Recognition of a Flavobacteriales YopX domain protein by a nanobody

The starting design was a nanobody modelled against a YopX protein domain-containing protein from Flavobacteriales, whose sequence here may represent a single domain. All structures and binding effects described below were computed, not observed.

Target sequence: MTQWKFDSIIEEDKEHKIKGLNIWSHYWHCTDRKIEVRDPFEGQVYYFNEYEIDDGPEKVSFVAGEYANGKLGLYIKDELSGEKL

Starting nanobody: EVQLVESGGGLVQPGGSLRLSCAASGRLGGFNLGGWYRQAPGKGRELVAGISSSGSYTGYADSVKGRFTISRDNAKNTLYLQMNSLRPEDTAVYYCAFLVFGSGRTGEPGKEYWGQGTLVTVSS

Backbone model:
């Protein structure tokens, strides 16, 4: 089972990496898929776009969007392998 | 709706320079990633350089580091790519793009915008 979990608040003057890939310096395609996420503040629900690398051999994706408070949130897939049972 | 128009492509000798421009004709609507991409004949599209909305963070493909510089002028909604020390392998159609994040504050969805492409040919 794959879940999306909050990773960080995106700051434009800082490096943000997903599986070693800097989100500011790779080709990301907006998939138009909307993912239900909760903010880390009061748990408000948002529906943010998924983005994925378009031309890589391995699918790498993230979800990001701006909350009502103007902060930009980043979500990554929570890898649940080895957590069950 | 935002439209992107690239300019500055052309034919240049190896070792030469070109400056590409990409003017956006509307408001991008939020946090965004600006970028230059290229596609050589028979190959896939690849990132050349990316830049954050404020212009404070940039990244480059290894093949262009030290030779190309991305910049943006947010007052003019324009991206630039300064290409120095050009090589024949830099020959490609160059595309500008903006990847725009969606907003729960404004209701705007995430989107991506692409220019039509401008041809750069580096030939001895």
């Amino acid at each position: 089972m794959t879940q999306w979990k909050f990773d960080s608040i995106i700051e434009e003057d800082k490096e943000h990496k997903i599986k070693g890939l800097n989100i500011w310096s790779h080709y990301w395609h907006c998939t138009d898929r909307k993912i239900e996420v909760r903010d880390p503040f009061e748990g408000q629900v948002y529906y943010f776009n998924e983005y994925e690398i378009d031309d890589g051999p391995e699918k790498v994706s993230f979800v990001a969007g701006e909350y009502a408070n103007g902060k930009l949130g980043l979500y990554i897939k929570d890898e649940l392998s080895g957590e069950k049972l | 709706e935002v439209q992107l128009v690239e300019s500055g492509g052309g034919l240049v000798q190896p070792g030469g320079s070109l400056r590409l421009s990409c003017a956006a004709s509307g408001r991008l609507g939020g946090f965004n990633l600006g970028g230059w991409y290229r596609q050589a004949p028979g190959k896939g599209r690849e990132l050349v350089a990316g830049i954050s909305s404020s212009g404070s963070y940039t990244g480059y493909a290894d093949s262009v580091k030290g030779r190309f510089t991305i910049s943006r002028d947010n007052a003019k909604n324009t991206l630039y790519l300064q290409m120095n020390s050009l090589r024949p392998e830099d020959t490609a159609v160059y595309y500008c793009a903006f990847l725009v994040f969606g907003s729960g504050r404004t209701g705007e969805p995430g989107k991506e915008y692409w220019g039509q492409g401008t041809l750069v040919t580096v030939s001895s």

Residues are numbered sequentially along each chain, without an antibody numbering scheme.

The nanobody used all three CDRs and part of its framework. CDR2 lay along the target loops bearing Glu12 to Glu15 and Trp24, while CDR1 reached target Glu12, Trp24, Glu66 and Leu72. Framework residues Tyr37, Leu47 and Trp114 covered the target stretch from Ser25 to Tyr27. CDR3 set Phe101 among target Tyr51, Phe62, Ala64 and Leu72, and made backbone hydrogen bonds with target Glu66. Each mutant was built from, and compared with, the best design up to that point, called the baseline.

1. I51Y+S52G+E112T. In CDR2, Ile51 grazed target Trp24 and Ser52 rested against it, while Glu112 in CDR3 hydrogen-bonded to target His29 and the Cys30 backbone. Predicted binding was reduced. Tyr51 of the binder found no stable partner, Gly52 left Trp24, and Thr112 kept only the Cys30 bond. The two smaller residues probably gave up useful contact for which the tyrosine did not compensate.

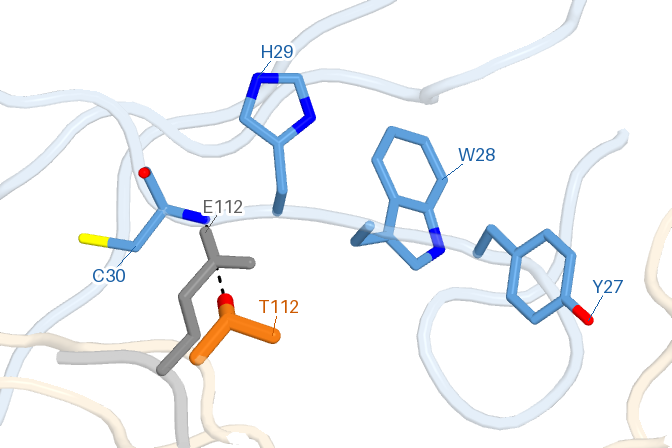
E112T beside target Tyr27, Trp28, His29 and Cys30, with the old side chain gray, the new one orange and target residues blue. Here and below, any dashes link polar atoms that lie close in one sampled model; the text counts only contacts that most of the models share.

2. I51W+E112Y. Aromatic rings replaced Ile51, at the edge of target Trp24, and Glu112, the partner of target His29 and Cys30. Predicted affinity decreased sharply, and the nanobody could not be placed reliably. Crowding or loss of the carboxylate might have been responsible, but there were no dependable contacts to examine.

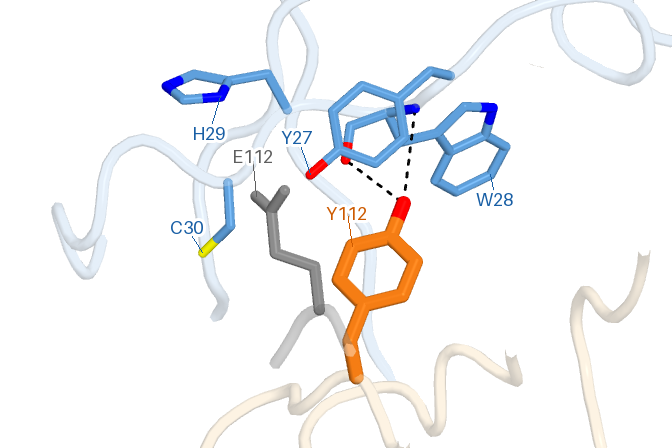
E112Y with target residues Tyr27 to Cys30.

3. S56H+S103H. Ser56 in CDR2 bonded to the backbone of target Glu12 and touched Asp13, and Ser103 in CDR3 bonded to target Glu66. The predicted effect was strongly negative, leaving the binding geometry uncertain. An imidazole can donate a hydrogen bond, but may have been too large to stand in for a short hydroxyl at one or both sites.

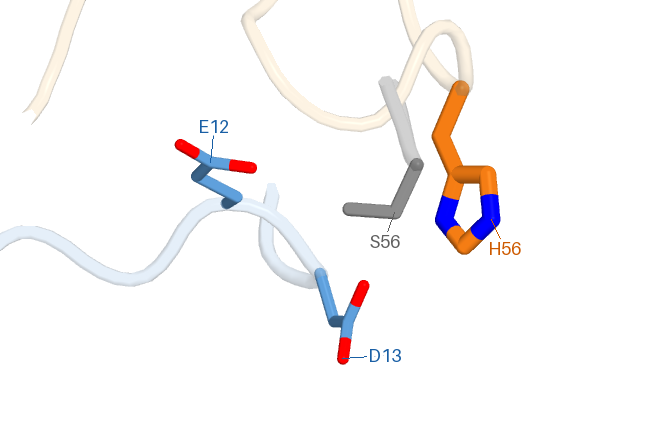
S56H near target Glu12 and Asp13.

4. L33F+G110K. Leu33 in CDR1 leaned on target Trp24, and the backbone of Gly110 in CDR3 bonded to target Asn49. The modelled interaction became much weaker, with no trustworthy arrangement of the two proteins. Both edits added bulk, and replacing glycine also restricts the backbone, so either could have disturbed the fit.

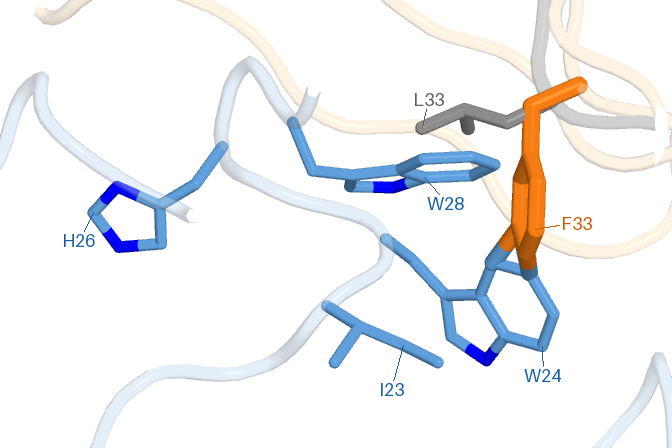
L33F among target Ile23, Trp24, His26 and Trp28.

5. Y57I+R105Y. Tyr57 in CDR2 lay across target Lys14, Glu15, Asn22 and Trp24, hydrogen-bonding to Glu15 and Asn22. Arg105 in CDR3 formed a salt bridge with target Glu66 and touched Ala68. Predicted binding was essentially unchanged, and the starting design remained the baseline. Ile57 contacted target Asp13, Lys14 and Trp24, and Tyr105 retained only Ala68. The lost polar bonds were either dispensable or offset by new contacts elsewhere, such as that of binder Phe101 with target Trp24.

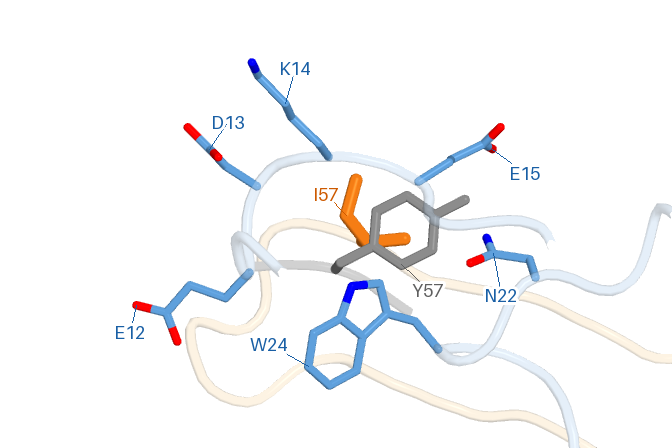
Y57I with target Glu12 to Glu15, Asn22 and Trp24.

6. N32Y+L33I+G50T. Asn32 in CDR1 and Gly50 in CDR2 only skimmed target Trp24, whereas Leu33 sat firmly against it. The edits were predicted to improve binding, and this mutant became the baseline. Ile33 kept the Trp24 contact, Tyr32 remained peripheral, and Thr50 lightly touched the target from Trp24 to Tyr27. Binder Gly102 also gained a backbone hydrogen bond to target Tyr51. The β-branched residues may have fitted the aromatic loop better, although the changes in contact were modest and no single edit could be credited.

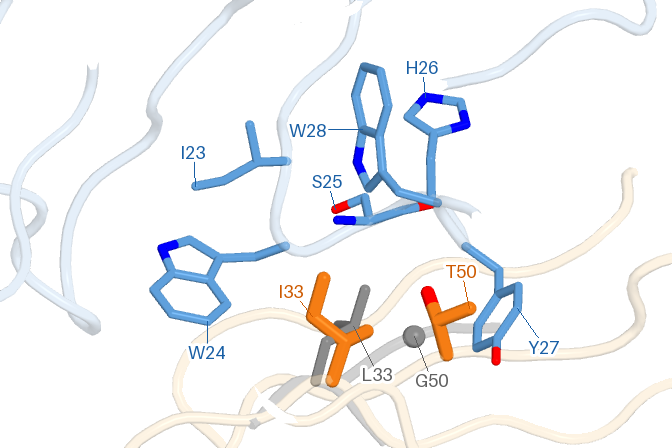
L33I and G50T along target residues Ile23 to Trp28.

7. S56Y+K111M+E112M. Ser56 touched target Asp13, and Lys111 in CDR3 brushed target Cys30. Glu112 now bonded to target Tyr27 and the Cys30 backbone while lying against His29. Predicted affinity decreased. Tyr56 and Met111 merely reproduced the earlier contacts, and Met112 had only faint contact with target Trp28 and Cys30. Methionine is a poor substitute for a carboxylate in hydrogen bonding, which offers the likeliest explanation.

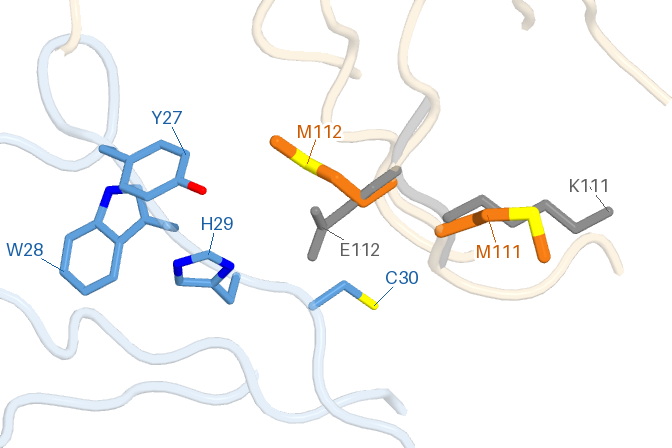
E112M and K111M beside target residues Tyr27 to Cys30.

8. T50S+S54K. Thr50 lightly bordered target Trp24 to Tyr27, and Ser54 in CDR2 lay against target Glu12, bonding to it through the backbone. The predicted effect was negative. Ser50 contacted target Tyr27, while Lys54 lay along target Glu12 and Asp13 with its backbone bond shifted to Asp13. The lysine formed no salt bridge despite these acidic neighbours, and binder Leu99 lost target Cys30. Other contacts were gained, however, so the cause was unclear.

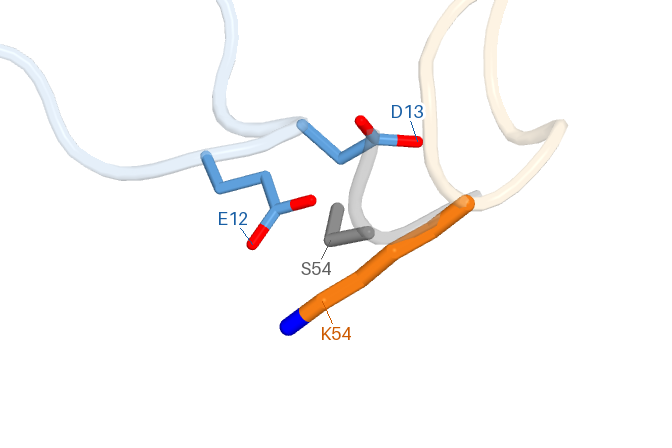
S54K next to target Glu12 and Asp13.

9. Y32Q+F101W+G104T. Tyr32 grazed target Trp24, and Phe101 sat among target Trp24, Tyr51, Phe62, Ala64 and Leu72. Gly104 in CDR3 shared a backbone hydrogen bond with target Glu66. Predicted binding was greatly reduced. Gln32 made no lasting contact, and Trp101 reached target Ile10 and Trp28 but lost Trp24 and Phe62. Thr104 kept the backbone bond and added target Tyr46, Tyr67 and Ala68. The larger indole may have shifted the nanobody, since binder Ser53 also lost its bonds to target Glu12.

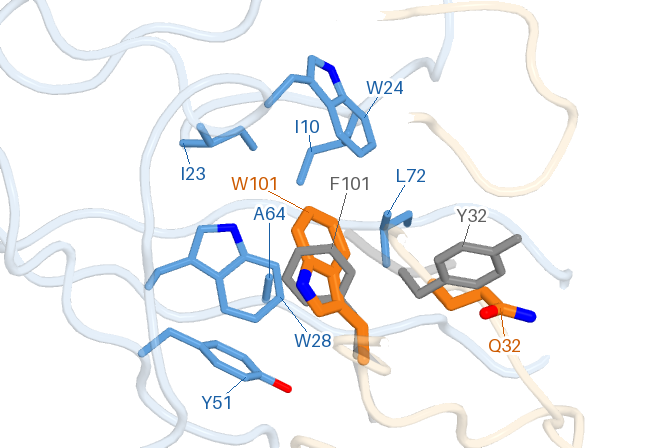
F101W and Y32Q with target Ile10, Ile23, Trp24, Trp28, Tyr51, Ala64 and Leu72.

10. F31I+S53N. Phe31 in CDR1 spanned target Glu12, Glu66 and Leu72, and Ser53 in CDR2 bonded to Glu12 through both backbone and side chain. The modelled interaction got weaker. Ile31 exchanged Glu66 for target Trp24, and Asn53 retained the side-chain bond but not the backbone one. A shorter reach at position 31 or a poorer fit around Glu12 could account for the result.

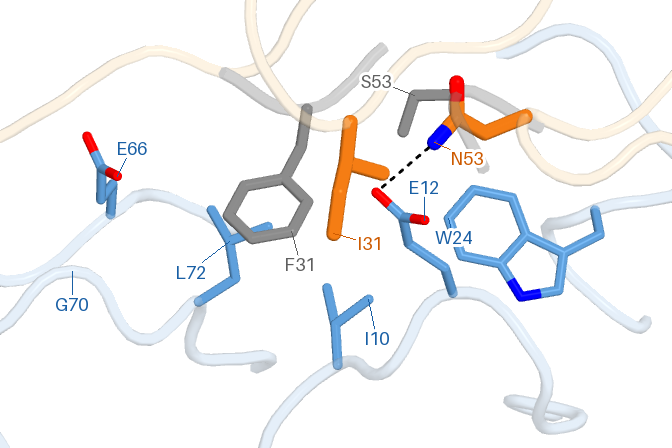
F31I and S53N with target Ile10, Glu12, Trp24, Glu66, Gly70 and Leu72.

11. Y57L+G104N. Tyr57 covered target Lys14, Glu15 and Trp24, and Gly104 paired with the backbone of target Glu66. These edits were predicted to impair binding. Leu57 lost Glu15, while Asn104 preserved the pairing and reached target Tyr46 and Tyr67. Elsewhere in CDR3, Gly102 and Gly110 lost their backbone bonds to target Tyr51 and Asn49, respectively. Since isoleucine at 57 had been tolerated in mutant 5, a disturbed CDR3 was a plausible cause.

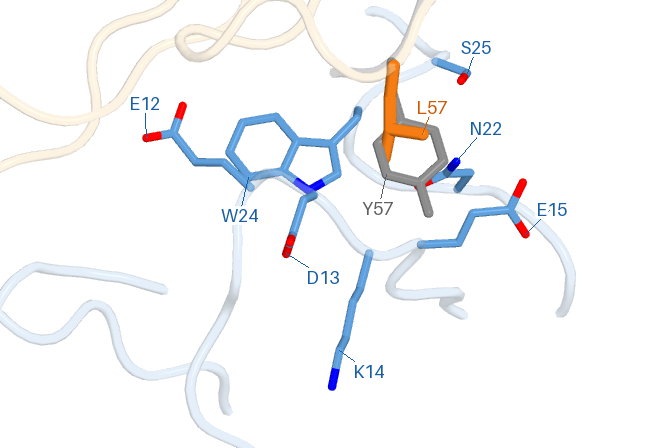
Y57L with target Glu12 to Glu15, Asn22, Trp24 and Ser25.

12. L99D+G104H. Leu99 in CDR3 rested against target Trp28, Cys30 and Tyr51, and Gly104 offered only its backbone bond to target Glu66. Predicted affinity increased, making this mutant the baseline. Asp99 kept the leucine's neighbours, added target Tyr27 and His29, and bonded to the Cys30 backbone, a bond that binder Glu112 gave up. His104 preserved the Glu66 pairing, lay against target Tyr46 and Phe48, and bonded to the Tyr47 backbone. Binder Ile33 also spread onto target His26, Tyr27 and Trp28. Both new side chains combined close packing with a bond to the target's main chain, and either or both may have supplied the gain.

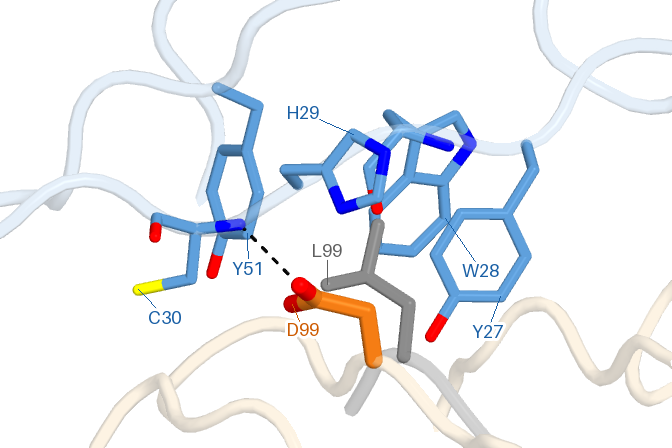
L99D among target Tyr27 to Cys30 and Tyr51.

13. Y32Q+Y57G. Tyr32 lightly touched target Trp24 and Trp28, while Tyr57 covered target Asp13 to Glu15 and Trp24 and bonded to the Glu15 backbone. The predicted effect was large and negative. Gln32 again had no stable partner, Gly57 only skimmed Trp24, and binder Ser54 lost a bond to the target Glu12 backbone. Removing the side chain at 57 probably left this surface uncovered, though Y32Q, shared with mutant 9, may also have been costly.

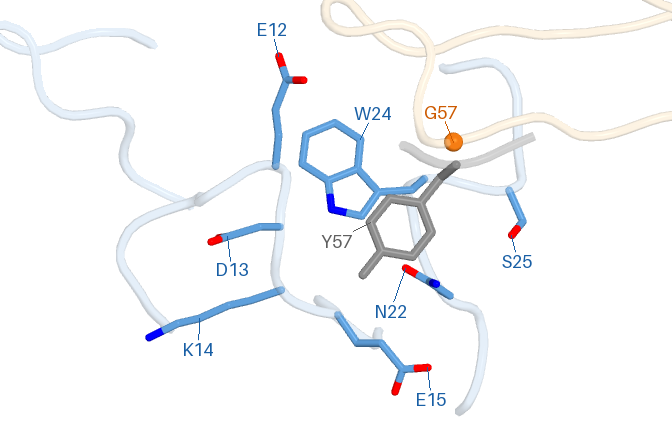
Y57G with target Glu12 to Glu15, Asn22, Trp24 and Ser25.

14. S52T+G110N. Ser52 abutted target Trp24, and Gly110 passed close to target Cys30, Asn49 and Tyr51. Predicted binding fell steeply, and no dependable model of the complex emerged. Both edits enlarged small residues close to the target, suggesting limited room or a need for glycine's flexibility.

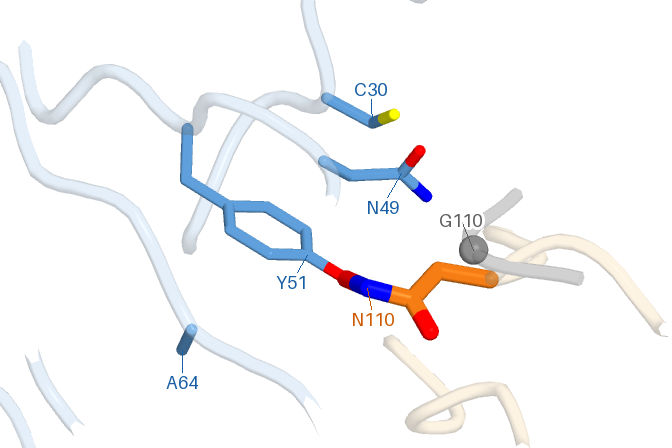
G110N near target Cys30, Asn49, Tyr51 and Ala64.

15. S52E+S54H+F98L. Ser52 touched target Trp24, Ser54 hydrogen-bonded to target Glu12, and the backbone of Phe98 in CDR3 bonded to target Tyr27. The combination was predicted to impair binding severely, and the nanobody's position was uncertain. Glu52 would have brought negative charge near an acidic target loop, but the other edits could equally have contributed.

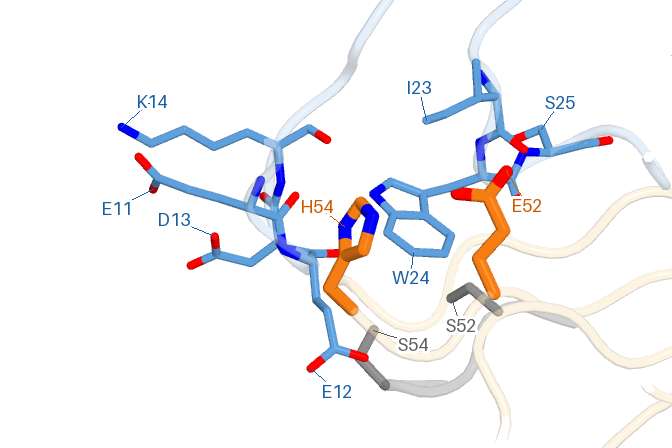
S54H and S52E, laid onto the earlier design's pose, with target Glu11 to Lys14 and Ile23 to Ser25.

16. G35R+F98L+G110A. Gly35 in CDR1 lay just within reach of target Tyr27, to which the Phe98 backbone bonded. Gly110 bordered target Cys30, Asn49 and Tyr51. Predicted affinity dropped greatly, with no reliable binding mode. Arginine may have been too large for position 35, although the other two positions had also been altered in earlier mutants with this outcome.

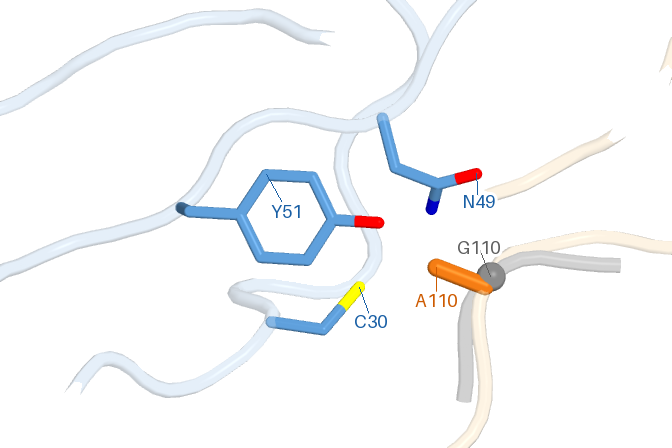
G110A near target Cys30, Asn49 and Tyr51.

17. S53N+F98Y+S103G. Ser53 and Ser103 bonded to target Glu12 and Glu66, respectively, and the Phe98 backbone to target Tyr27. The modelled interaction weakened greatly, and the complex could not be assembled with confidence. Glycine at 103 necessarily removed a hydroxyl that had suited the glutamate, but its share of the loss could not be determined.

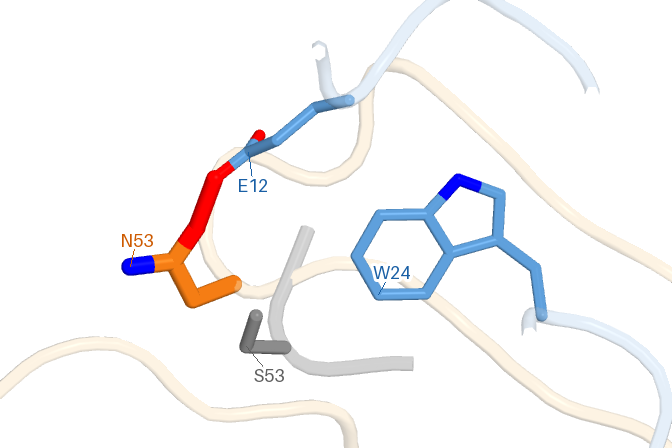
S53N with target Glu12 and Trp24.

18. S56G+D99E+F101W. Ser56 grazed target Glu12, and Asp99 lay against target Tyr27 to Cys30 and Tyr51, bonding to the Cys30 backbone. Phe101 was surrounded by target Ile10, Trp24, Trp28, Tyr51, Phe62, Ala64 and Leu72. Predicted binding was much reduced. Gly56 lost contact, Glu99 kept the Cys30 bond and gained a backbone bond to Tyr27 but left His29, and Trp101 added target Ile23. Binder Phe98 and Val100 lost their backbone bonds to target Tyr27 and Tyr51, suggesting that the larger side chains displaced CDR3.

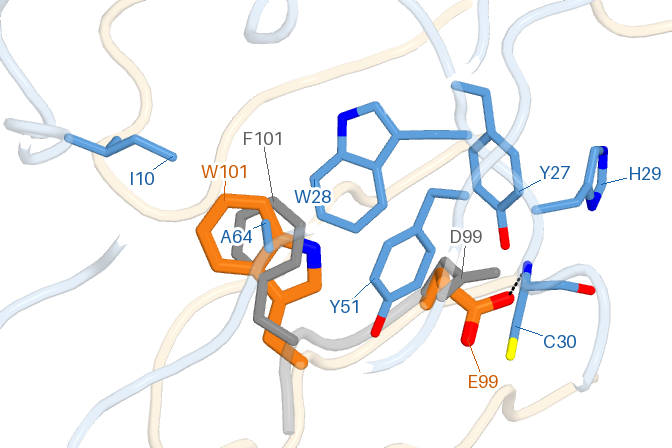
F101W and D99E with target Ile10, Tyr27 to Cys30, Tyr51 and Ala64.

The best design overall was mutant 12, carrying N32Y+L33I+G50T+L99D+G104H. Its predicted binding was far better than that of the starting design, and its interface was modelled with confidence.

Final nanobody: EVQLVESGGGLVQPGGSLRLSCAASGRLGGFYIGGWYRQAPGKGRELVATISSSGSYTGYADSVKGRFTISRDNAKNTLYLQMNSLRPEDTAVYYCAFDVFGSHRTGEPGKEYWGQGTLVTVSS

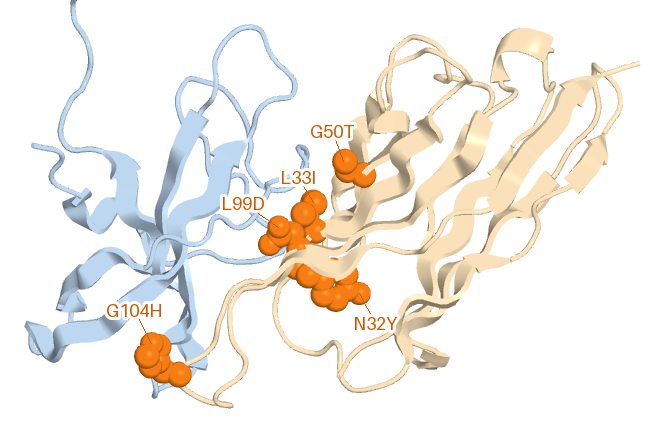
The final complex, with the target pale blue, the binder pale orange and side chains that differ from the start as orange spheres.

Because every mutant combined edits, the preferences of individual positions remained inferences. At the centre of the interface, the predictions favoured phenylalanine at binder position 101, in the hydrophobic site formed by target Trp24, Trp28, Tyr51 and their neighbours. They also favoured compact, branched Ile33 and Thr50 along the target's aromatic loop, with Tyr32 nearby. In CDR3 they favoured Asp99 at the target Cys30 backbone, Glu112 at target Tyr27 and His29, and His104 beside target Tyr46 and Phe48. The backbone bonds from this loop to target Tyr51 and Glu66 appeared worth preserving.

Toward the acidic residues, the predictions favoured small serines at binder positions 52 to 54, 56 and 103, with Phe31 spanning target Glu12 and Glu66. Position 57 suited a substantial side chain, tyrosine or possibly isoleucine, while the Arg105 salt bridge appeared replaceable. The changes to avoid, judging by the mutants that contained them, were tryptophan at 101, aromatic rings at 33 or 51, glutamine at 32, glycine at 57, and replacement of Phe98, Gly110 or Glu112. Extra contact from a larger side chain was generally not favoured when existing backbone hydrogen bonds were lost along with it.